# Design review: a minibinder against SpoIIID

The surface covered by the binder ran along the first helix of the target, across the end of the next helix and into the loop that follows. It had a largely hydrophobic middle, with polar side chains on one edge and exposed backbone on another. The target was SpoIIID, a sporulation transcriptional regulator from Eubacteriales, and the binder was a helical protein of 94 residues.

Target sequence: MEKHIHNRVLTICSYILETQATVRQAAGVFGISKSTVHKDLTDRLPSVNKELTCAVKLVLNYNKAECSSRGGKALRQKYIKQEA

Starting binder sequence: MSREEQARKFDEFDYEADRLLERAVREGRIKPEDAYALSNFVMLSFVFVMPAKNEGGDAEAVRESRKRRAYRKFPGSTDLVDELFEMIRRILSE

Computed backbone of the complex, before any changes:
Amino acid sequence: MEKHIHNRVLTICSYILETQATVRQAAGVFGISKSTVHKDLTDRLPSVNKELTCAVKLVLNYNKAECSSRGGKALRQKYIKQEA
Amino acid sequence: MSREEQARKFDEFDYEADRLLERAVREGRIKPEDAYALSNFVMLSFVFVMPAKNEGGDAEAVRESRKRRAYRKFPGSTDLVDELFEMIRRILSE
């Protein structure tokens, strides 16, 4: 694995673990595509560190649940505005 | 700043920080394991400072806060910490 890819993969992982960022948020911060972030975390991170791979999966699963909750909240706000 | 510019600046910092730390290890200024930990810390610090600059936030305050944490985590390497955090400031000013 190229050193710059190793450093990027590890930094993305560290960012998500410290901030609980989504893949979308990390992509925005790093200036890369969501698919690149996803590939870094699923295909490349296991070659860097197996424990970090497991840890980041837990955060991403948690974020998936939070995204659904946030989505429901935003939809409720939209309905409130329409009834006004 | 564009997403392409964000990615380019991250890559530029990665390259320059690696060069500095590899030389520091060769010169005996820092042990390899400490250089690896410092590299990880400053790469993450760069990512925290960059959004603050983009959002009109206080990038200087974020950079200073991270630098003070680096002094505490790497007390034997304050010279390298200074060089690396000045590098963050310089690259994000270009």
């Amino acid at each position: 694995m190229e050193k710059h890819i190793h450093n990027r993969v590890l930094t993305i992982c560290s960012y998500i673990l410290e901030t609980q960022a989504t893949v979308r948020q990390a992509a925005g911060v790093f200036g890369i595509s969501k698919s690149t972030v996803h590939k870094d975390l699923t295909d490349r991170l296991p070659s860097v560190n197996k424990e970090l791979t497991c840890a980041v999966k837990l955060v991403l699963n948690y974020n998936k649940a939070e995204c659904s909750s946030r989505g429901g909240k935003a939809l409720r706000q939209k309905y409130i505005k329409q009834e006004a | 700043m564009s997403r392409e510019e964000q990615a380019r600046k991250f890559d530029e910092f990665d390259y320059e920080a690696d060069r500095l730390l590899e030389r520091a290890v060769r010169e005996g200024r820092i042990k390899p394991e400490d250089a690896y930990a410092l590299s990880n810390f400053v790469m993450l610090s760069f990512v925290f400072v960059m959004p603050a600059k983009n959002e009109g936030g206080d990038a200087e305050a974020v950079r200073e806060s991270r630098k003070r944490r680096a002094y505490r985590k790497f007390p034997g390497s304050t010279d390298l910490v200074d060089e690396l955090f000045e590098m963050i400031r310089r690259i994000l000013s270009e």

None of these binders was made or assayed; all structures and outcomes were computed.

At the start, binder helix 1 stretched from the target's loop at G31 and I32 to its K3 and N7. Binder helix 2 lay against the patch around target T11, Y15 and F30. A script chose the mutations, and each was made on the working design, meaning the best binder up to that point.

## Design 1: V47I

V47I — predicted call: far worse than the starting binder. On binder helix 2, V47 sat against target Y15, V29 and F30, and isoleucine reached the same residues. The contacts therefore did not explain the loss. Isoleucine is one carbon larger than valine, so a snug site with no spare room was a plausible cause.

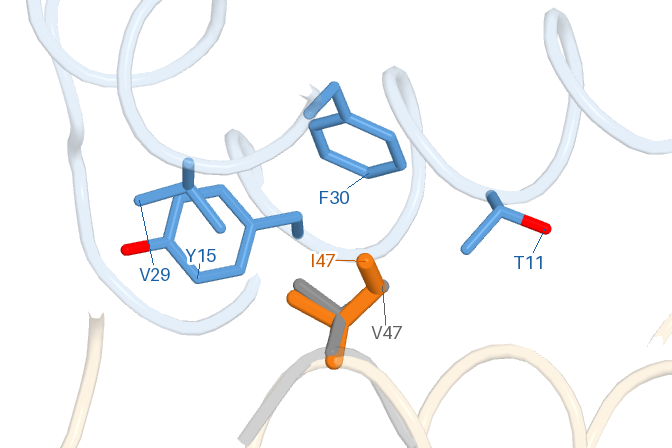
V47I beside target T11, Y15, V29 and F30, with the old side chain in gray, the new one in orange and target residues in blue. These views use one predicted model apiece and draw its polar contacts as dashes; the discussion ignores those that don't recur across predictions.

## Design 2: F10Y

Relative to the working design, F10Y made the predicted interaction with the target much weaker. The ring of F10, on binder helix 1, rested against target R8, T11 and F30. With tyrosine, the binder could not be placed reliably. The added hydroxyl needs both space and a hydrogen-bond partner, and it may have lacked either one here.

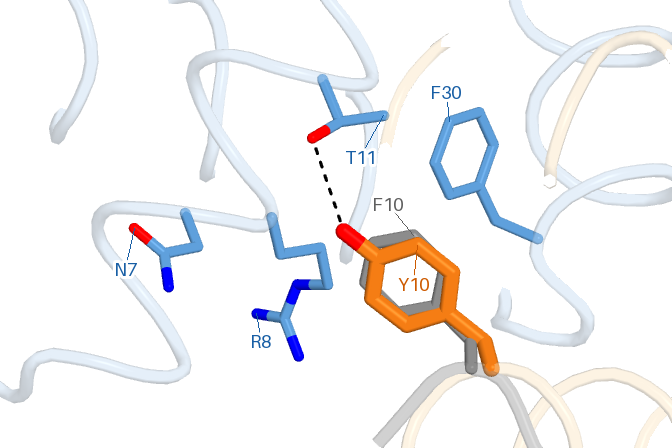
F10Y with target N7, R8, T11 and F30.

## Design 3: F10M

For F10M, predicted binding to the target was far lower. No dependable arrangement replaced the packing of binder F10 against target R8, T11 and F30. Methionine is hydrophobic but flexible and has no flat face, which suggested that the site needed the ring's shape as well as its nonpolar character.

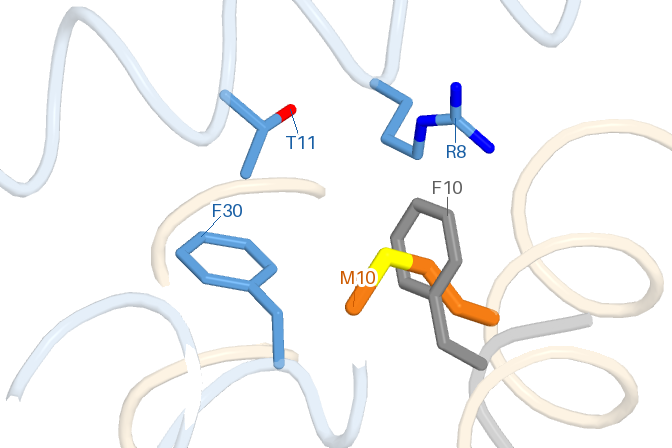
F10M with target R8, T11 and F30.

## Design 4: Q6H

Per the model, binding after Q6H moved sharply downward from the working design. Q6, on binder helix 1, hydrogen-bonded to the backbone of target G28 and V29, whereas the histidine variant's position on the target was uncertain. Histidine can form hydrogen bonds too, but its rigid ring probably could not reproduce the geometry of the glutamine amide.

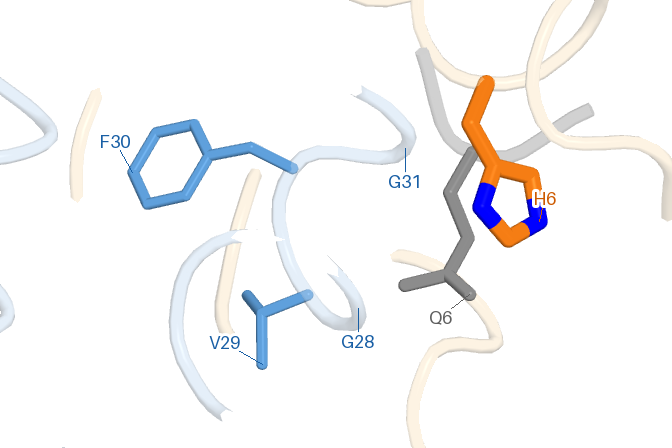
Q6H with target G28, V29, F30 and G31.

## Design 5: N40Q

Benchmarked against the working design, the N40Q variant ranked higher for predicted binding. Position 40, on binder helix 2, only grazed target L10 both before and after, so the contacts left the gain unexplained. Glutamine kept the amide and added one carbon of reach at the interface's edge. N40Q was carried forward.

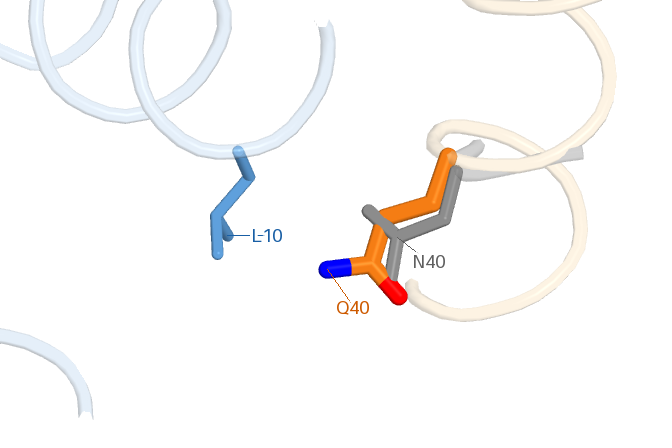
N40Q with target L10.

## Design 6: R69I

The binder with R69I was predicted to underperform the working design by a wide margin. R69, on binder helix 3, formed a salt bridge with target E18, and the variant had no well-defined binding mode. Isoleucine has neither the charge nor the length to pair with that glutamate, and may have left it without a partner. The arginine stayed.

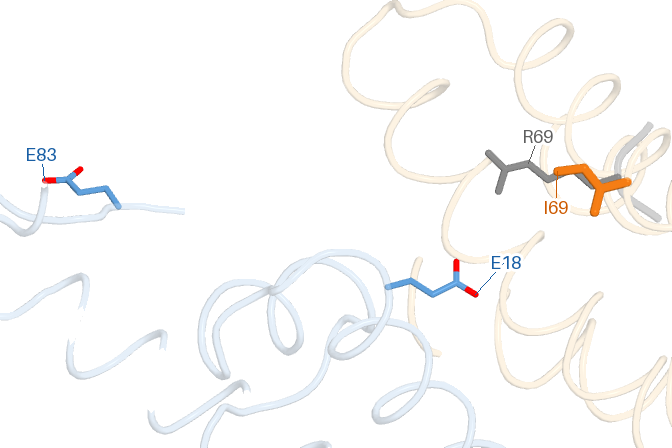
R69I with target E18 and E83.

## Design 7: D14E

D14E — computed call: far worse. D14, on binder helix 1, lay against target N7 and hydrogen-bonded to it. With glutamate, the complex could not be modelled with confidence. Because the charge was unchanged, length was the likely problem: an extra carbon could carry the carboxylate past the spot where it met N7.

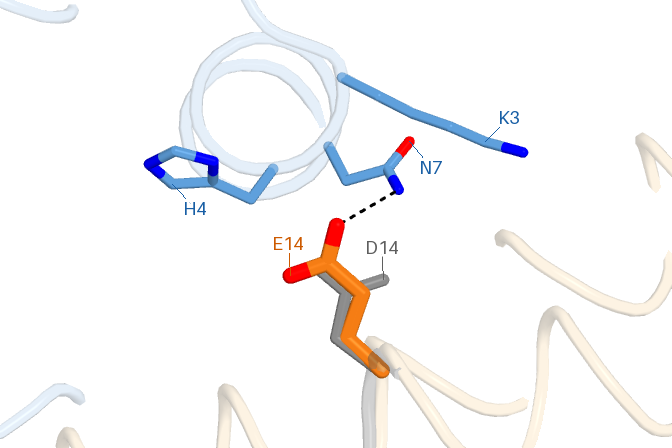
D14E with target K3, H4 and N7.

## Design 8: A7K

Relative to the working design, A7K made the modelled interaction much weaker. The methyl group of A7, on binder helix 1, lay against target G31, while lysine contacted I32 instead. Glycine has no side chain and allows a helix to come very close, so a long residue opposite it may have obstructed that approach.

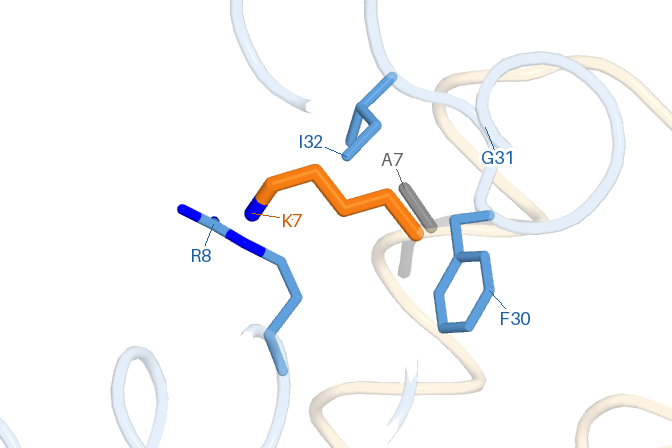
A7K with target R8, F30, G31 and I32.

## Design 9: D18S

For D18S, computed binding to the target was higher. In the working design, D18 on binder helix 1 leaned against target K3, although its initial hydrogen bond to target N7 was no longer evident. Serine only brushed K3 and N7, so added contact could not account for the gain. A small, neutral side chain may have cost less to hold at this rim than a carboxylate partly deprived of water. D18S joined N40Q in the working design.

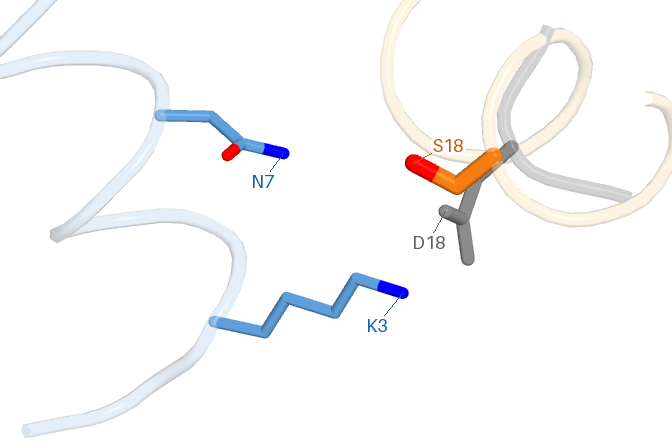
D18S with target K3 and N7.

## Design 10: F10S

Per the model, binding after F10S fell steeply relative to the working design. Serine removed the binder ring that had covered target R8, T11 and F30, and no reliable complex emerged. A small polar residue presumably left that surface unfilled, consistent with the need for shape inferred from tyrosine and methionine.

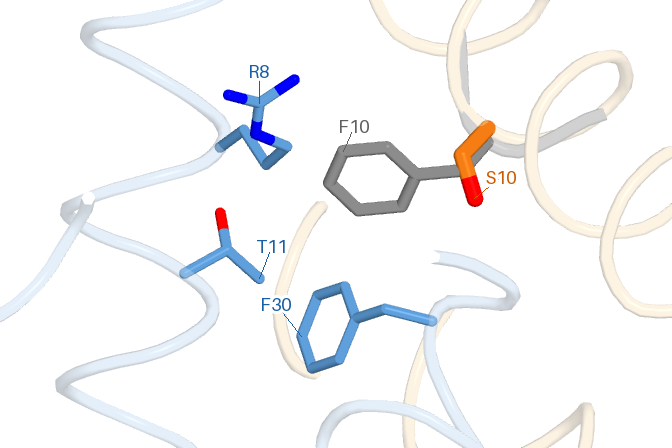
F10S, laid onto the earlier design's pose, with target R8, T11 and F30.

## Design 11: R3E

Benchmarked against the working design, the R3E variant ranked far lower for predicted binding. R3, on binder helix 1, hydrogen-bonded to the backbone of target A27 and I32 and lay across G31. The variant's placement was unresolved. Arginine can donate hydrogen bonds to backbone carbonyls, whereas the shorter, negative glutamate cannot, so the mutation probably released the binder's hold on this loop.

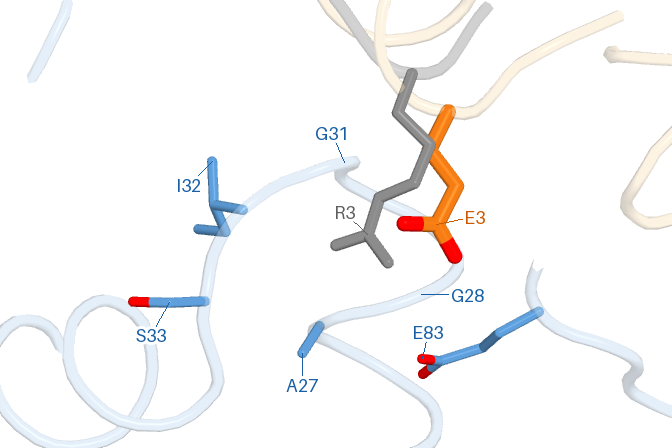
R3E with target A27, G28, G31, I32, S33 and E83.

## Design 12: F10L

The binder with F10L was expected to fall well short of the working design. Where binder F10 had fitted against target R8, T11 and F30, leucine gave no trustworthy bound structure. Along with tyrosine, methionine and serine, this branched hydrophobic residue pointed to a site suited to a flat, unsubstituted aromatic ring.

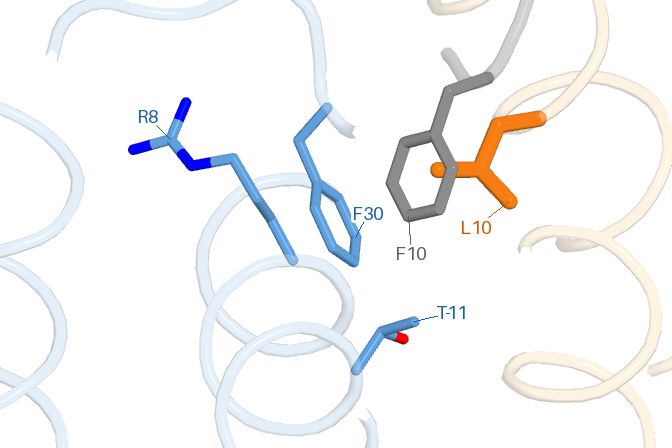
F10L with target R8, T11 and F30.

## Design 13: A7L

A7L — predicted call: far worse. Like lysine, leucine at binder position 7 exchanged contact with target G31 for contact with I32. The salt bridge between binder R69 and target E18, by then absent from the working design, reappeared without rescuing the variant. Similar losses with a charged and a nonpolar replacement suggested that bulk was the shared fault.

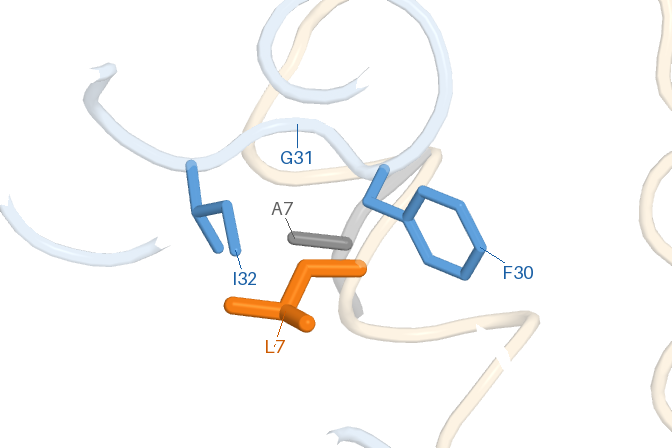
A7L with target F30, G31 and I32.

## Design 14: Q6N

Relative to the working design, Q6N made the computed interaction far weaker. Binder Q6 hydrogen-bonded to the backbone of target G28 and V29, but asparagine made only glancing contact with them. The same amide on a chain one carbon shorter apparently could not span the gap. Together with Q6H, this implied that both reach and geometry mattered.

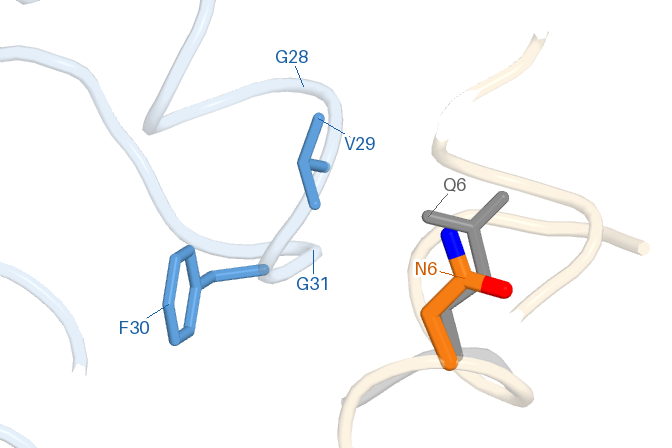
Q6N with target G28, V29, F30 and G31.

## Design 15: D14L

For D14L, predicted binding was much lower. Leucine branches at the same point as aspartate, but it could not supply the hydrogen bond from binder D14 to target N7, and the variant lacked a convincing bound position. Read alongside D14E, the result suggested that N7 needed a polar partner of a particular length.

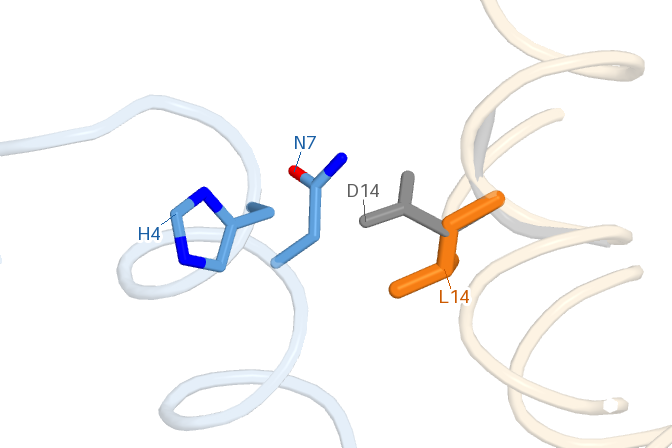
D14L, laid onto the earlier design's pose, with target H4 and N7.

## Design 16: L44M

Per the model, binding after L44M dropped far below that of the working design. L44, on binder helix 2, nestled against target S14 and Y15. Methionine kept those neighbors and reached target E18, while binder K73 gained a salt bridge with target E83. These additions gave no explanation for the loss, though leucine's compact, less flexible shape may have fitted better.

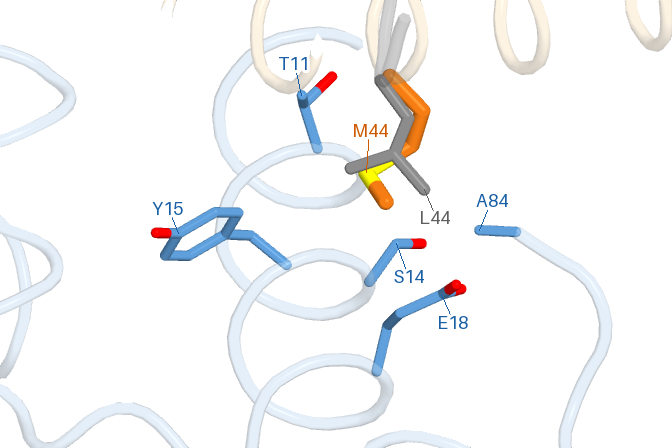
L44M with target T11, S14, Y15, E18 and A84.

## Design 17: P51K

Benchmarked against the working design, the P51K variant ranked higher for modelled binding. P51, on binder helix 2, touched target V29, while lysine lay against both V29 and Y15. Elsewhere, binder A7 lost its contact with target G31. The hydrocarbon stem of lysine may have extended coverage of the hydrophobic patch, and removing proline may also have relaxed the helix; this design could not separate those effects. P51K was carried forward with N40Q and D18S.

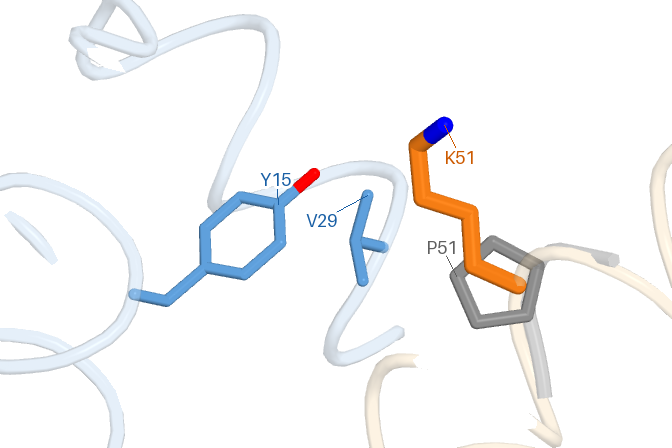
P51K with target Y15 and V29.

## Design 18: Y36H

The binder with Y36H roughly matched the working design in predicted binding. Y36, on binder helix 2, skimmed target H6 and L10, and histidine made no consistent contact with the target. That light touch at the margin seemed to contribute little. The working design kept its tyrosine.

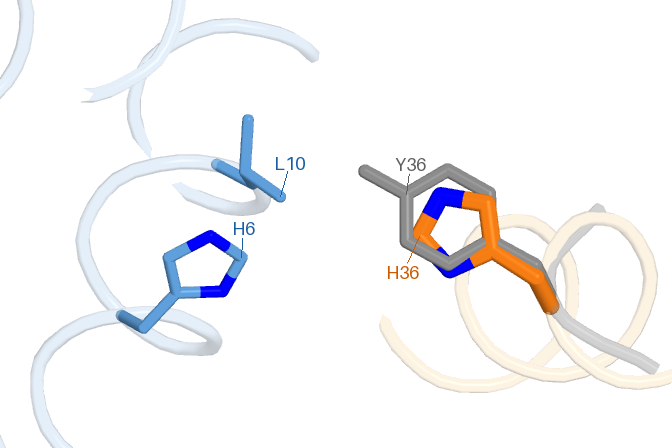
Y36H with target H6 and L10.

## Design 19: E22N

E22N — computed call: essentially no difference. E22, on binder helix 1, formed a salt bridge with target K3, whereas asparagine found no lasting partner on the target. Ion pairs at a rim compete with water and often add little, which may have been the case here. The mutation was not adopted.

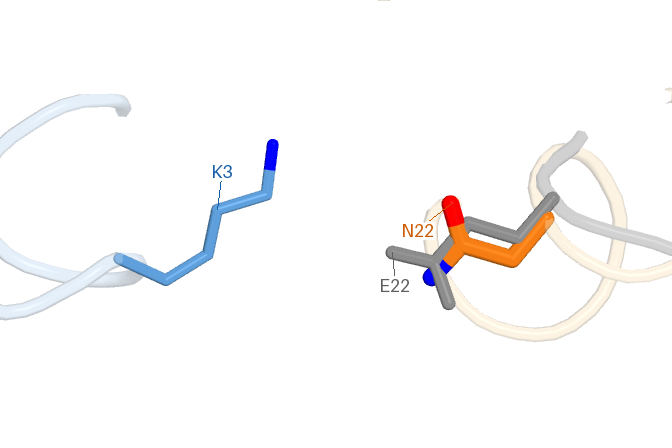
E22N with target K3.

## The final binder

The best binder was design 17, carrying D18S+N40Q+P51K. It ranked far above the start for predicted binding, and its interface was modelled with confidence. In that complex, target E18 formed its salt bridge with binder R66 rather than R69.

Final binder sequence: MSREEQARKFDEFDYEASRLLERAVREGRIKPEDAYALSQFVMLSFVFVMKAKNEGGDAEAVRESRKRRAYRKFPGSTDLVDELFEMIRRILSE

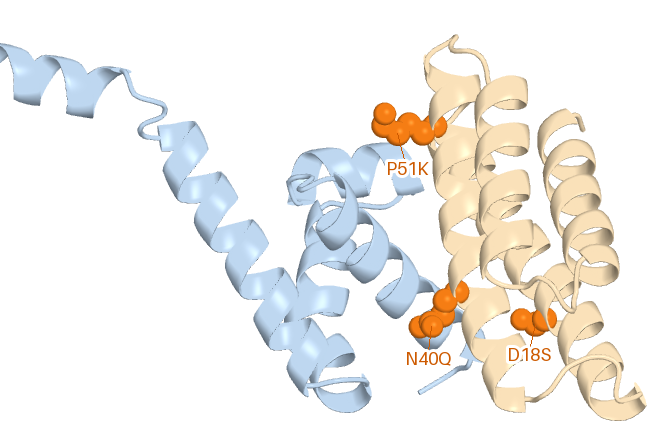
The whole final complex, with the target in pale blue, the binder in pale orange and the side chains that differ from the start as orange spheres.

## What this target wants from a binder

On binder helix 1, the predictions favored closely matched side chains: arginine at 3 and glutamine at 6 for the target backbone from A27 to I32, a small alanine at 7 near the loop, phenylalanine at 10 against target R8, T11 and F30, and aspartate at 14 for target N7.

On helix 2, they favored leucine at 44 and valine at 47 around target Y15, with lysine preferred to proline at 51. Binder M43 and F48 also contacted this face but were never varied. On helix 3, an arginine near target E18 appeared useful, although only R69 was tested.

The predicted gains came at the periphery, from K51, a small neutral serine at 18 and glutamine at 40, while positions 22 and 36 each tolerated the one replacement tried. The predictions disfavored bulk at 7, charge reversal at 3, and hydrophobic replacements at 14 or 69. They also disfavored seemingly conservative swaps at 6, 10, 14, 44 and 47, where even a small change in length or shape brought a large computed loss.